# Mutating an antibody Fv against a peptidase A2 domain

The target, a Peptidase A2 domain-containing protein from the Patescibacteria group: MKFPYLKQPNLLNPQQPWISRPIIPIRISHKNNSLNISALIDSGADFCLFHSEIGRRLDIEIEKGKTLKFFGIEGSPINAHLHLVKIQVIDIDHSVTIPIAFTESPGVVAILGQLGFFDNFRIKFEKDRNIIEVTPVKRK

The starting antibody Fv: VH: QVQLVQSGAEVKKPGASVKVSCKASGYGFSNMIIHWVRQAPGQRPEWMGWILLANGATKYSQKFQDRVNLTRDTSASTVFMELINLRFEDTAIYYCIRPFAENPWGQGTLVTVSS VL: EIVLTQSPLSLPVTLGQPASISCRSSQDVDEDDPFNTFNWFQQRPGQSPRRLIYKISNRDSGVPDRFSGSGSGTDFTLRISRVEAEDIGVYYCMQTTWSGVTFGQGTRLEIK

Co-folded model of the target and the binder:
């Protein structure tokens, strides 16, 4: 399945007012709840990290997930809570259950990383053609 | 596909310090965890710690926590491993690693401690 | 602290024959924790380690199908169905957790 890159305003560099990001539409589900969101495909991310508000909208009890504890530069604790969540890339008839860490950290929305997402999908980035190709992979 | 490229070999005297860099070249760096591992000649690799590139969060091995400092430069997509008060047994190849990535290991940096 | 124990530490093998390497963890590998992964690495002489198997049984891209991984709980096995000359090197089991990484002692594979 092929998706275009999503153009976003580049507020950090006015000489380049737009930036194209590999953001794709996904359906995320938990029990009887589902939500369609846009998620960033990030090969430099080692795990999937979403804002906790997405999890709360799915009625996920965030704090009951395994706690991933880490500290920011100034020693402030930053926690994430790990949950297994079902996702479907929109227009691909293939659902997978992947680990997603949920965090209250501002600036995090929805990042798809190596653990979970890249384990289940082959991604071809063709930025010069404005194409992201997403293909489910068969795992044992 | 992110590639890990490390700084070149170092020769140091006992009591000095060394700072090895690991640059992540490629796409996407906000949620990257870089581990550091060393391998002395003829020995198994041993884990030293990790750093989260996005916010600088760290975890250290108990063995190295008093002598190792992991830092990052997000604008350059680079992490640094500093080891202080070097001893002869610190002679090893130092690797940066992304354990969950398909190509996990950097190319390695030989650090030689000799008088 | 997790300790990984490999057996054997030295494994001479005739070309074309199978080889089998065992690794035992001091603690159960919790497969329900996605950060708790059990892996196998190959290190050829003078080279960086190369991942062969991740998450117990998944072969990495470009790894020949003669390599397979299996196991559960505390006991894990790397199997080479037919040893080739290029397989000479040291094989490590490795366990990753959120708290860190642990390696086995290594198994030196040699051709008789």
């Amino acid at each position: 399945m092929k998706f275009p890159y999503l153009k976003q305003p580049n507020l950090l560099n006015p000489q380049q007012p737009w930036i194209s990001r590999p953001i794709i539409p996904i359906r995320i589900s938990h029990k009887n709840n589902s939500l369609n969101i846009s998620a960033l495909i990030d090969s430099g991310a080692d795990f999937c990290l979403f804002h906790s508000e997405i999890g709360r909208r799915l009625d996920i009890e965030i704090e009951k997930g395994k706690t991933l504890k880490f500290f920011g530069i100034e020693g402030s604790p930053i926690n994430a809570h790990l949950h297994l969540v079902k996702i479907q890339v929109i227009d691909i008839d293939h659902s997978v259950t992947i680990p997603i860490a949920f965090t209250e950290s501002p600036g995090v929305v929805a990042i798809l990383g190596q653990l979970g997402f890249f384990d289940n999908f082959r991604i071809k980035f063709e930025k010069d053609r404005n194409i992201i190709e997403v293909t489910p992979v068969k795992r044992k | 596909q992110v590639q890990l490229v490390q700084s070149g070999a170092e020769v140091k005297k006992p009591g000095a310090s060394v700072k090895v860099s690991c640059k992540a070249s490629g796409y996407g760096f906000s949620n990257m965890i870089i581990h550091w591992v060393r391998q002395a000649p003829g020995q198994r690799p041993e884990w030293m710690g990790w750093i989260l590139l996005a916010n600088g969060a760290t975890k250290y091995s108990q063995k190295f926590q008093d002598r190792v400092n992991l830092t990052r430069d997000t604008s350059a997509s680079t992490v640094f491993m500093e080891l202080i008060n070097l001893r002869f047994e610190d002679t090893a190849i130092y690797y940066c690693i992304r354990p969950f990535a398909e190509n996990p290991w950097g190319q390695g940096t030989l650090v030689t401690v000799s008088s | 602290e997790i300790v990984l124990t490999q057996s054997p530490l030295s494994l001479p093998v005739t070309l074309g024959q199978p080889a089998s390497i065992s690794c035992r963890s001091s603690q159960d590998v919790d497969e329900d924790d996605p950060f708790n992964t059990f892996n196998w690495f190959q290190q050829r002489p003078g080279q960086s380690p190369r991942r062969l198997i991740y998450k117990i049984s998944n072969r990495d891209s470009g790894v020949p199908d003669r390599f397979s991984g299996s196991g559960s709980g505390t006991d894990f096995t790397l199997r080479i169905s037919r040893v080739e000359a290029e397989d000479i090197g040291v094989y490590y089991c490795m366990q990753t957790t959120w708290s860190g990484v642990t390696f086995g002692q290594g198994t030196r594979l040699e051709i008789k």

In the starting model, the heavy chain (HC) lay along the target loop from Ser43 to Phe47, which offered exposed backbone and the acidic Asp46. The light chain (LC) covered a hydrophobic surface including target Phe47, Leu68, Phe70 and Leu115, with Lys66 and Asp119 as charged partners.

Residues marked HC or LC belong to the binder, and numbering is sequential along each chain rather than by an antibody scheme. All structures and binding effects described here were predicted by computation, not measured.

## 1. HC Gly28Leu, Ser30His and Phe100Leu

Together, HC Gly28Leu, Ser30His and Phe100Leu were computed to be strongly unfavorable. In CDR-H1, HC Gly28 had shared a backbone hydrogen bond with target Gly44, and HC Ser30 had grazed Asp42 and Ile111. In CDR-H3, HC Phe100 had rested against target Leu115. The variant could not be placed reliably, perhaps through crowding in one loop or lost packing in the other.

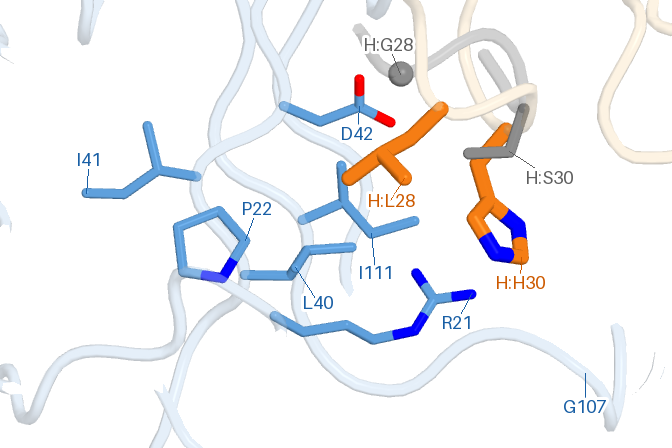
HC Ser30His and Gly28Leu, with old side chains in gray and new ones in orange, near target Pro22, Asp42 and Ile111 in blue. Each close-up shows one of several predicted models, with close polar atoms joined by dashes; the discussion ignores those that don't recur across predictions.

## 2. LC Trp98Glu

LC Trp98Glu, in CDR-L3, was computed to be highly unfavorable. The tryptophan had covered target Phe47, Leu68 and Phe70 and hydrogen-bonded to the Lys69 backbone. No dependable binding mode emerged with glutamate, suggesting that the rest of this particular sequence could not compensate for the lost hydrophobic contact.

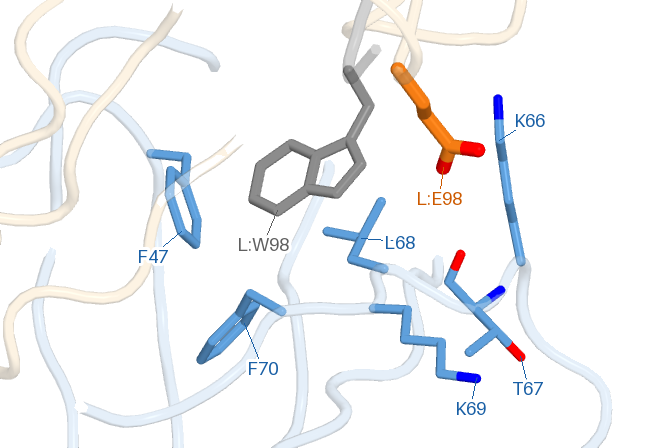
LC Trp98Glu beside target Phe47, Leu68, Lys69 and Phe70.

## 3. LC Trp98Leu

At the same position, LC Trp98Leu was computed to be favorable and entered the parent sequence. Of the tryptophan's partners, leucine kept only target Phe70. Elsewhere, HC Asn55 gained hydrogen bonds to the target backbone at Phe70 and Ser76 and a contact with Gly72, while HC Ile33 lost its packing against Phe47. A smaller, still hydrophobic side chain may have let CDR-H2 settle closer.

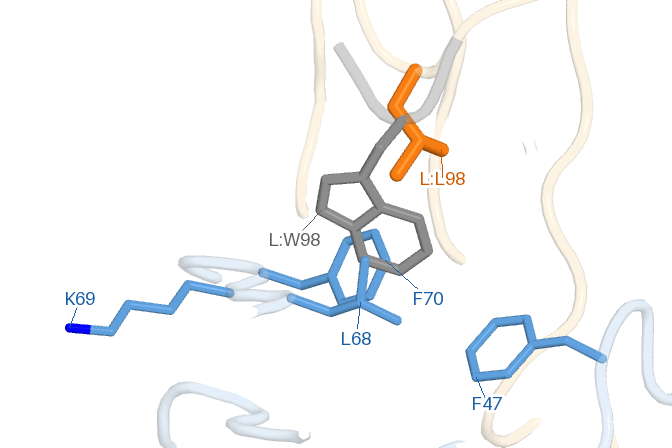
LC Trp98Leu with target Phe47, Leu68, Lys69 and Phe70.

## 4. HC Asn55Ser, Arg98Ile and Glu102Trp

The combination of HC Asn55Ser, Arg98Ile and Glu102Trp was computed to be very unfavorable. HC Arg98, in CDR-H3, had formed a salt bridge with target Asp46 and a hydrogen bond to the Ser43 backbone, neither of which an isoleucine side chain can make. Serine may have been too short to keep the bonds of HC Asn55, while HC Glu102 had only brushed target Gln114. With no trustworthy model, these effects could not be separated.

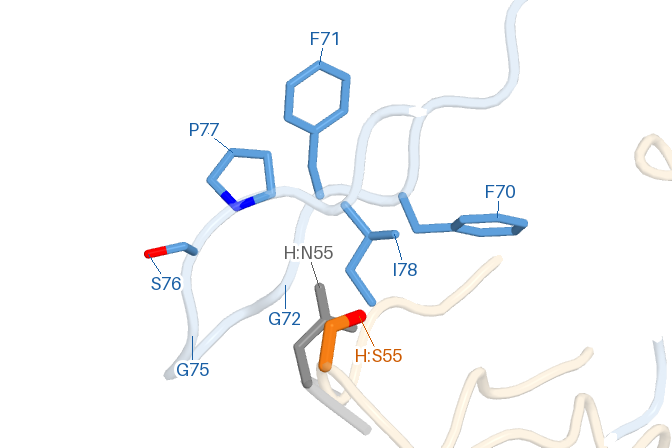
HC Asn55Ser near target Phe70, Gly72, Gly75 and Ser76.

## 5. HC Ile33His and Arg98Asn, LC Pro34Leu

A variant carrying HC Ile33His, HC Arg98Asn and LC Pro34Leu was computed to be sharply unfavorable. Both HC residues had held target Asp46, one through its backbone and the other through its charge. LC Pro34, in CDR-L1, had sat against target Leu82 and Pro99. The new geometry was uncertain, but losing the charge or proline's rigidity could each have contributed.

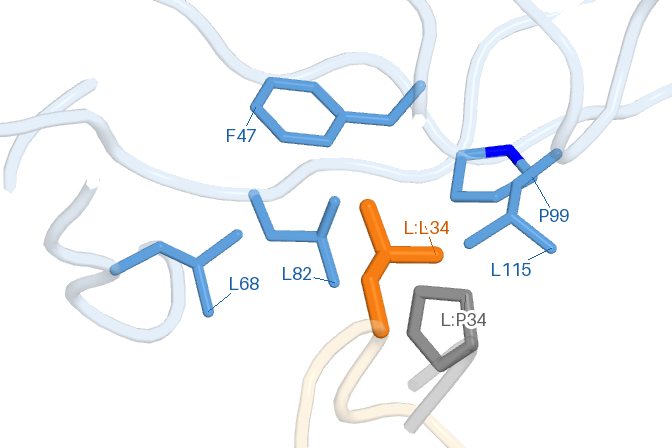
LC Pro34Leu near target Leu82 and Pro99.

## 6. LC Tyr54Phe

The framework mutation LC Tyr54Phe was computed to be roughly neutral and was not carried forward. Removing the hydroxyl replaced a hydrogen bond to target Arg139 with ring packing against the same residue. The hydroxyl therefore seemed dispensable.

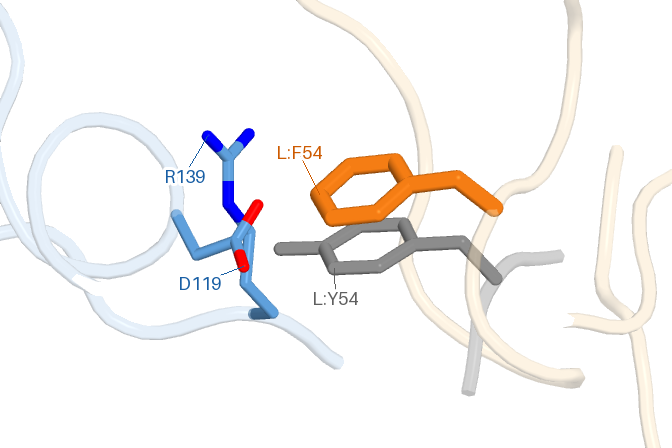
LC Tyr54Phe with target Asp119 and Arg139.

## 7. HC Gly56Trp and Ala57Thr, LC Phe35Val

HC Gly56Trp, HC Ala57Thr and LC Phe35Val were computed to be unfavorable by a wide margin. In CDR-H2, HC Gly56 had skimmed target Gly72 and Ile73, and HC Ala57 had fitted against Phe70 and Phe71. LC Phe35 had spanned target Phe47, Leu68 and Leu115, probably too wide a reach for valine. That loss, or the added bulk in CDR-H2, might explain why no convincing complex emerged.

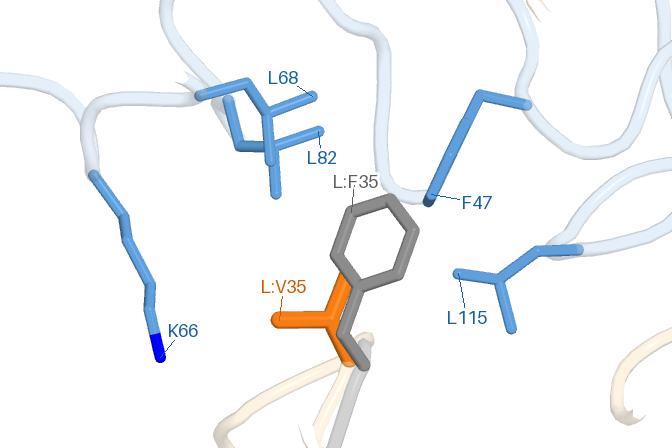
LC Phe35Val among target Phe47, Leu68 and Leu115.

## 8. HC Arg98His

On its own, HC Arg98His was computed to be strongly unfavorable. Histidine is shorter than arginine and mostly uncharged at neutral pH, so it probably could not pair with target Asp46 while also reaching Ser43 and Gly44. This mutation alone left the binding mode unresolved, suggesting that losing the arginine also mattered in variants 4 and 5.

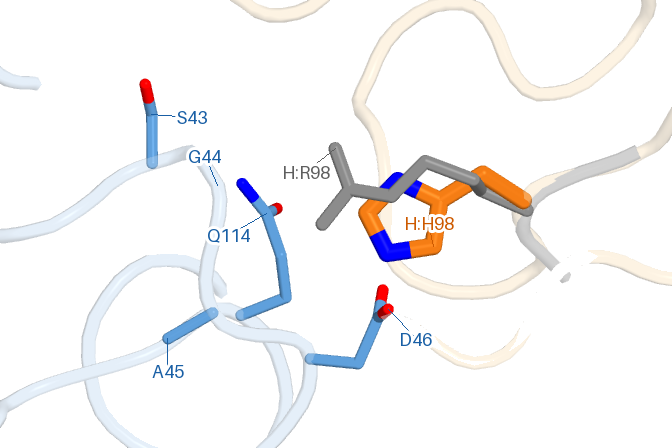
HC Arg98His beside target Ser43, Gly44 and Asp46.

## 9. HC Ile33Gly

Removing a CDR-H1 side chain with HC Ile33Gly was computed to be highly unfavorable. In the parent sequence, this residue bonded to target Asp46 through its backbone, which glycine retains, so the contacts did not explain the result. Added flexibility may have loosened the loop, although the model was too uncertain to tell.

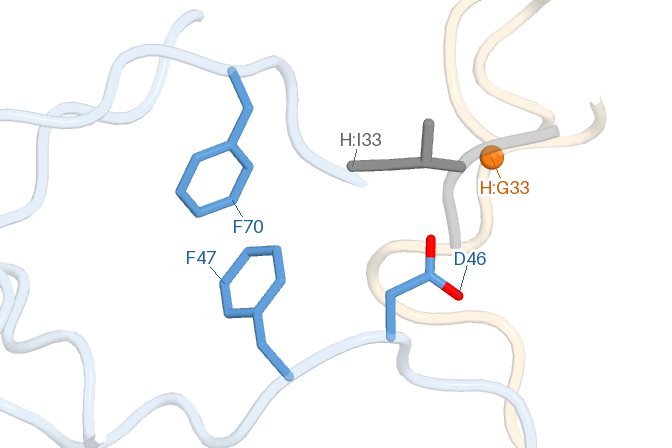
HC Ile33Gly with target Asp46, Phe47 and Phe70.

## 10. LC Asp33Trp

In CDR-L1, LC Asp33Trp was computed to be very unfavorable. The aspartate had formed a salt bridge with target Lys66, and with tryptophan the Fv found no well-defined position. The missing charge, the bulky ring or both could have been responsible.

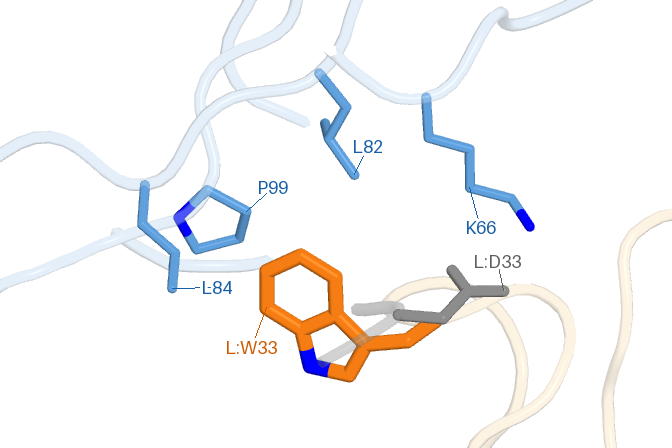
LC Asp33Trp near target Lys66, Leu82 and Pro99.

## 11. HC Asn55Leu, LC Phe35Gly and Lys55Asn

Combining HC Asn55Leu with LC Phe35Gly and Lys55Asn was computed to be deeply unfavorable. The mutations removed, respectively, an amide bonded to the target backbone, a ring lying on the hydrophobic patch, and a CDR-L2 charge paired with target Asp119. No reliable structure resulted, and no single loss could be blamed.

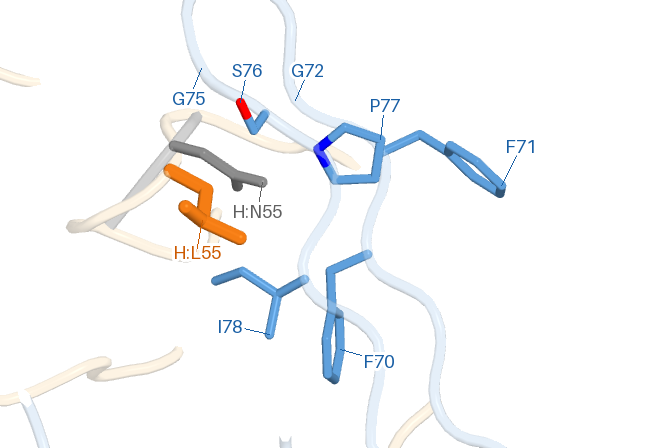
HC Asn55Leu near target Phe70, Gly72 and Ser76.

## 12. HC Leu52Ala, Asn55Asp and Ala57Gly

Within CDR-H2, HC Leu52Ala, Asn55Asp and Ala57Gly were together computed to be strongly unfavorable. HC Leu52 and Ala57 had both touched target Phe70, and both became smaller. Aspartate also lacks asparagine's hydrogen-bond donor. The loop plausibly lost its hold around target Phe70, though its new position was unclear.

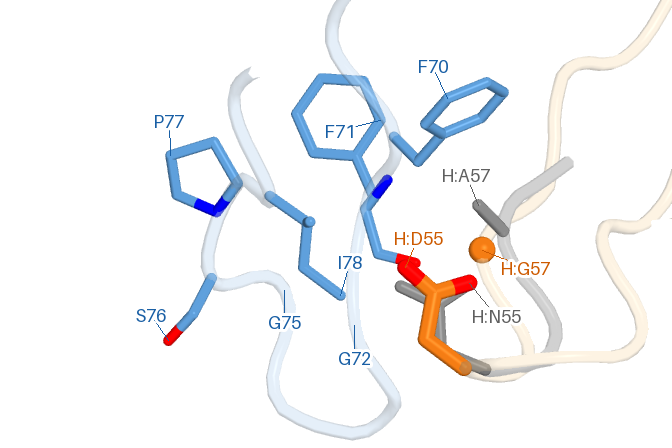
HC Asn55Asp and Ala57Gly with target Phe70, Phe71 and Ser76.

## 13. HC Ala101Lys

The CDR-H3 mutation HC Ala101Lys was computed to be sharply unfavorable. Alanine's methyl group had nestled against target Gln114. A long, charged side chain may not have fitted there, but there was no dependable structure to confirm a clash.

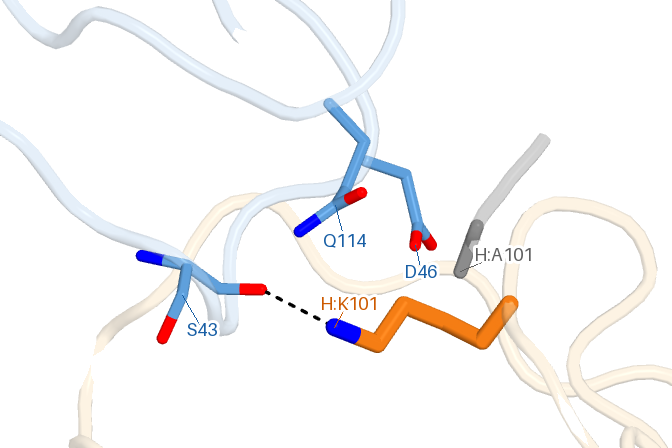
HC Ala101Lys near target Ser43, Asp46 and Gln114.

## 14. HC Gly28Ser

HC Gly28Ser was computed to be favorable and joined LC Trp98Leu in the parent sequence. By this stage, the glycine only grazed target Asp42, Gly44 and Ala45. Serine made little contact itself, but nearby HC Ser30 gained a hydrogen bond to target Asp42. The benefit may have been indirect, through the shape of CDR-H1.

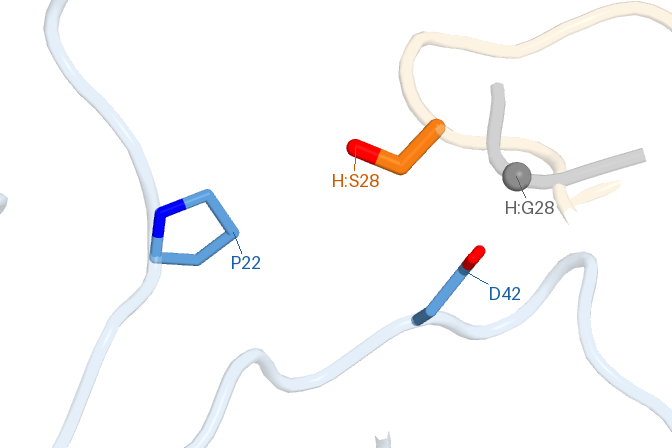
HC Gly28Ser with target Pro22 and Asp42.

## 15. HC Tyr27Glu, Asn31Ala and Leu52Phe

As a set, HC Tyr27Glu, Asn31Ala and Leu52Phe were computed to be strongly favorable, and all were carried forward. HC Tyr27 had no longer been making steady contact, whereas glutamate lay against target Pro22, Leu40 and Asp42. The backbones of HC Glu27 and Ser28 both bonded to Asp42, replacing the bond from HC Ser30.

HC Ala31 gave up asparagine's hydrogen bond to the target Phe47 backbone, kept the other contacts and added Leu49. The larger HC Phe52 reached target Phe47 and Ile78 as well as Phe70. HC Ile33 gained contact with target Phe70 and HC Ala57 with Phe71, while LC Leu98 lost Phe70. A closer hydrophobic fit was a plausible cause, but no mutation was tested alone.

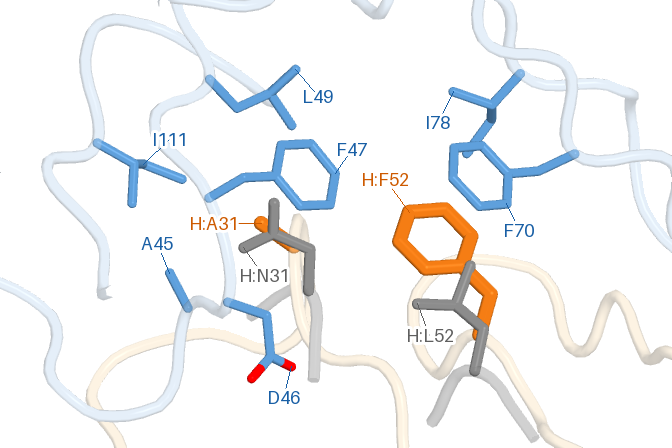
HC Asn31Ala and Leu52Phe among target Phe47, Leu49, Phe70 and Ile78.

## 16. HC Phe100Tyr and Glu102Asp, LC Leu98Glu

HC Phe100Tyr, HC Glu102Asp and LC Leu98Glu were jointly computed to be favorable and were kept. HC Tyr100 stayed on target Leu115 but no longer packed against Asp46, and HC Asp102 remained at the fringe of Gln114. Where LC Leu98 had only brushed target Leu68, glutamate formed a salt bridge with Lys66, bonded to the Lys69 backbone and lay against Lys69 and Phe70.

Elsewhere, HC Phe52 traded target Ile78 for Phe71, LC Phe35 gained Phe70, and HC Asn55 lost Ser76 and Ile78. The same LC glutamate had been highly unfavorable in variant 2. Perhaps fuller HC coverage of the target's aromatic rings now made room for a polar role.

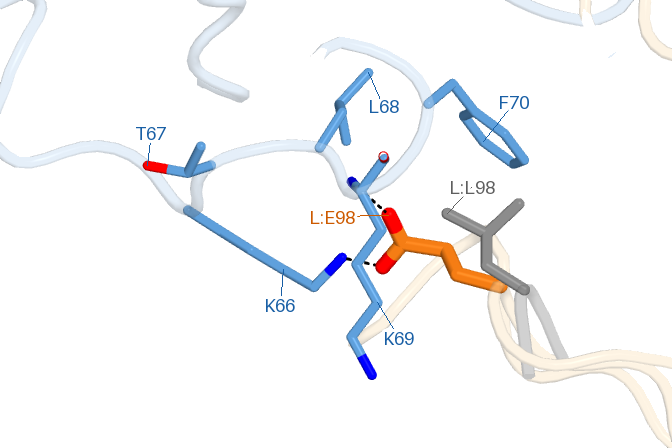
LC Leu98Glu beside target Lys66, Lys69 and Phe70.

## The resulting design

Variant 16 was the best overall, computed to be far more favorable than the start. It carried HC Tyr27Glu, Gly28Ser, Asn31Ala, Leu52Phe, Phe100Tyr and Glu102Asp, plus LC Trp98Glu.

Its sequence: VH: QVQLVQSGAEVKKPGASVKVSCKASGESFSAMIIHWVRQAPGQRPEWMGWIFLANGATKYSQKFQDRVNLTRDTSASTVFMELINLRFEDTAIYYCIRPYADNPWGQGTLVTVSS VL: EIVLTQSPLSLPVTLGQPASISCRSSQDVDEDDPFNTFNWFQQRPGQSPRRLIYKISNRDSGVPDRFSGSGSGTDFTLRISRVEAEDIGVYYCMQTTESGVTFGQGTRLEIK

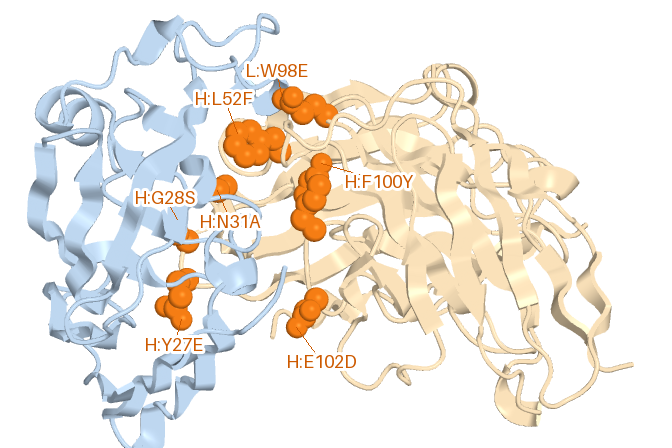
The final complex, with the target in pale blue, the binder in pale orange and side chains that differ from the start as orange spheres.

## What this target wants from a binder

The predictions favored a polar grip on target Asp46, using the charge of HC Arg98 and the backbones of HC Ala31 and Ile33. They also favored serine at HC 28 and a small residue at HC 101.

Around target Phe47, Leu68, Phe70 and Leu115, the preferred models used hydrophobic or aromatic side chains: HC Ile33, Phe52 and Tyr100, and LC Phe35. HC Asn55 offered an amide to the target backbone. Complementary charges completed the site, with LC Asp33 and Glu98 facing target Lys66, and LC Lys55 facing Asp119. Several of these preferences rested only on combined mutations.

The changes most clearly predicted to weaken binding were replacing HC Arg98, stripping HC Ile33 to glycine, and placing lysine at HC 101 or tryptophan at LC 33. Glutamate at LC 98 depended on context: the predictions argued against it in the starting sequence and accepted it alongside a remodelled HC interface.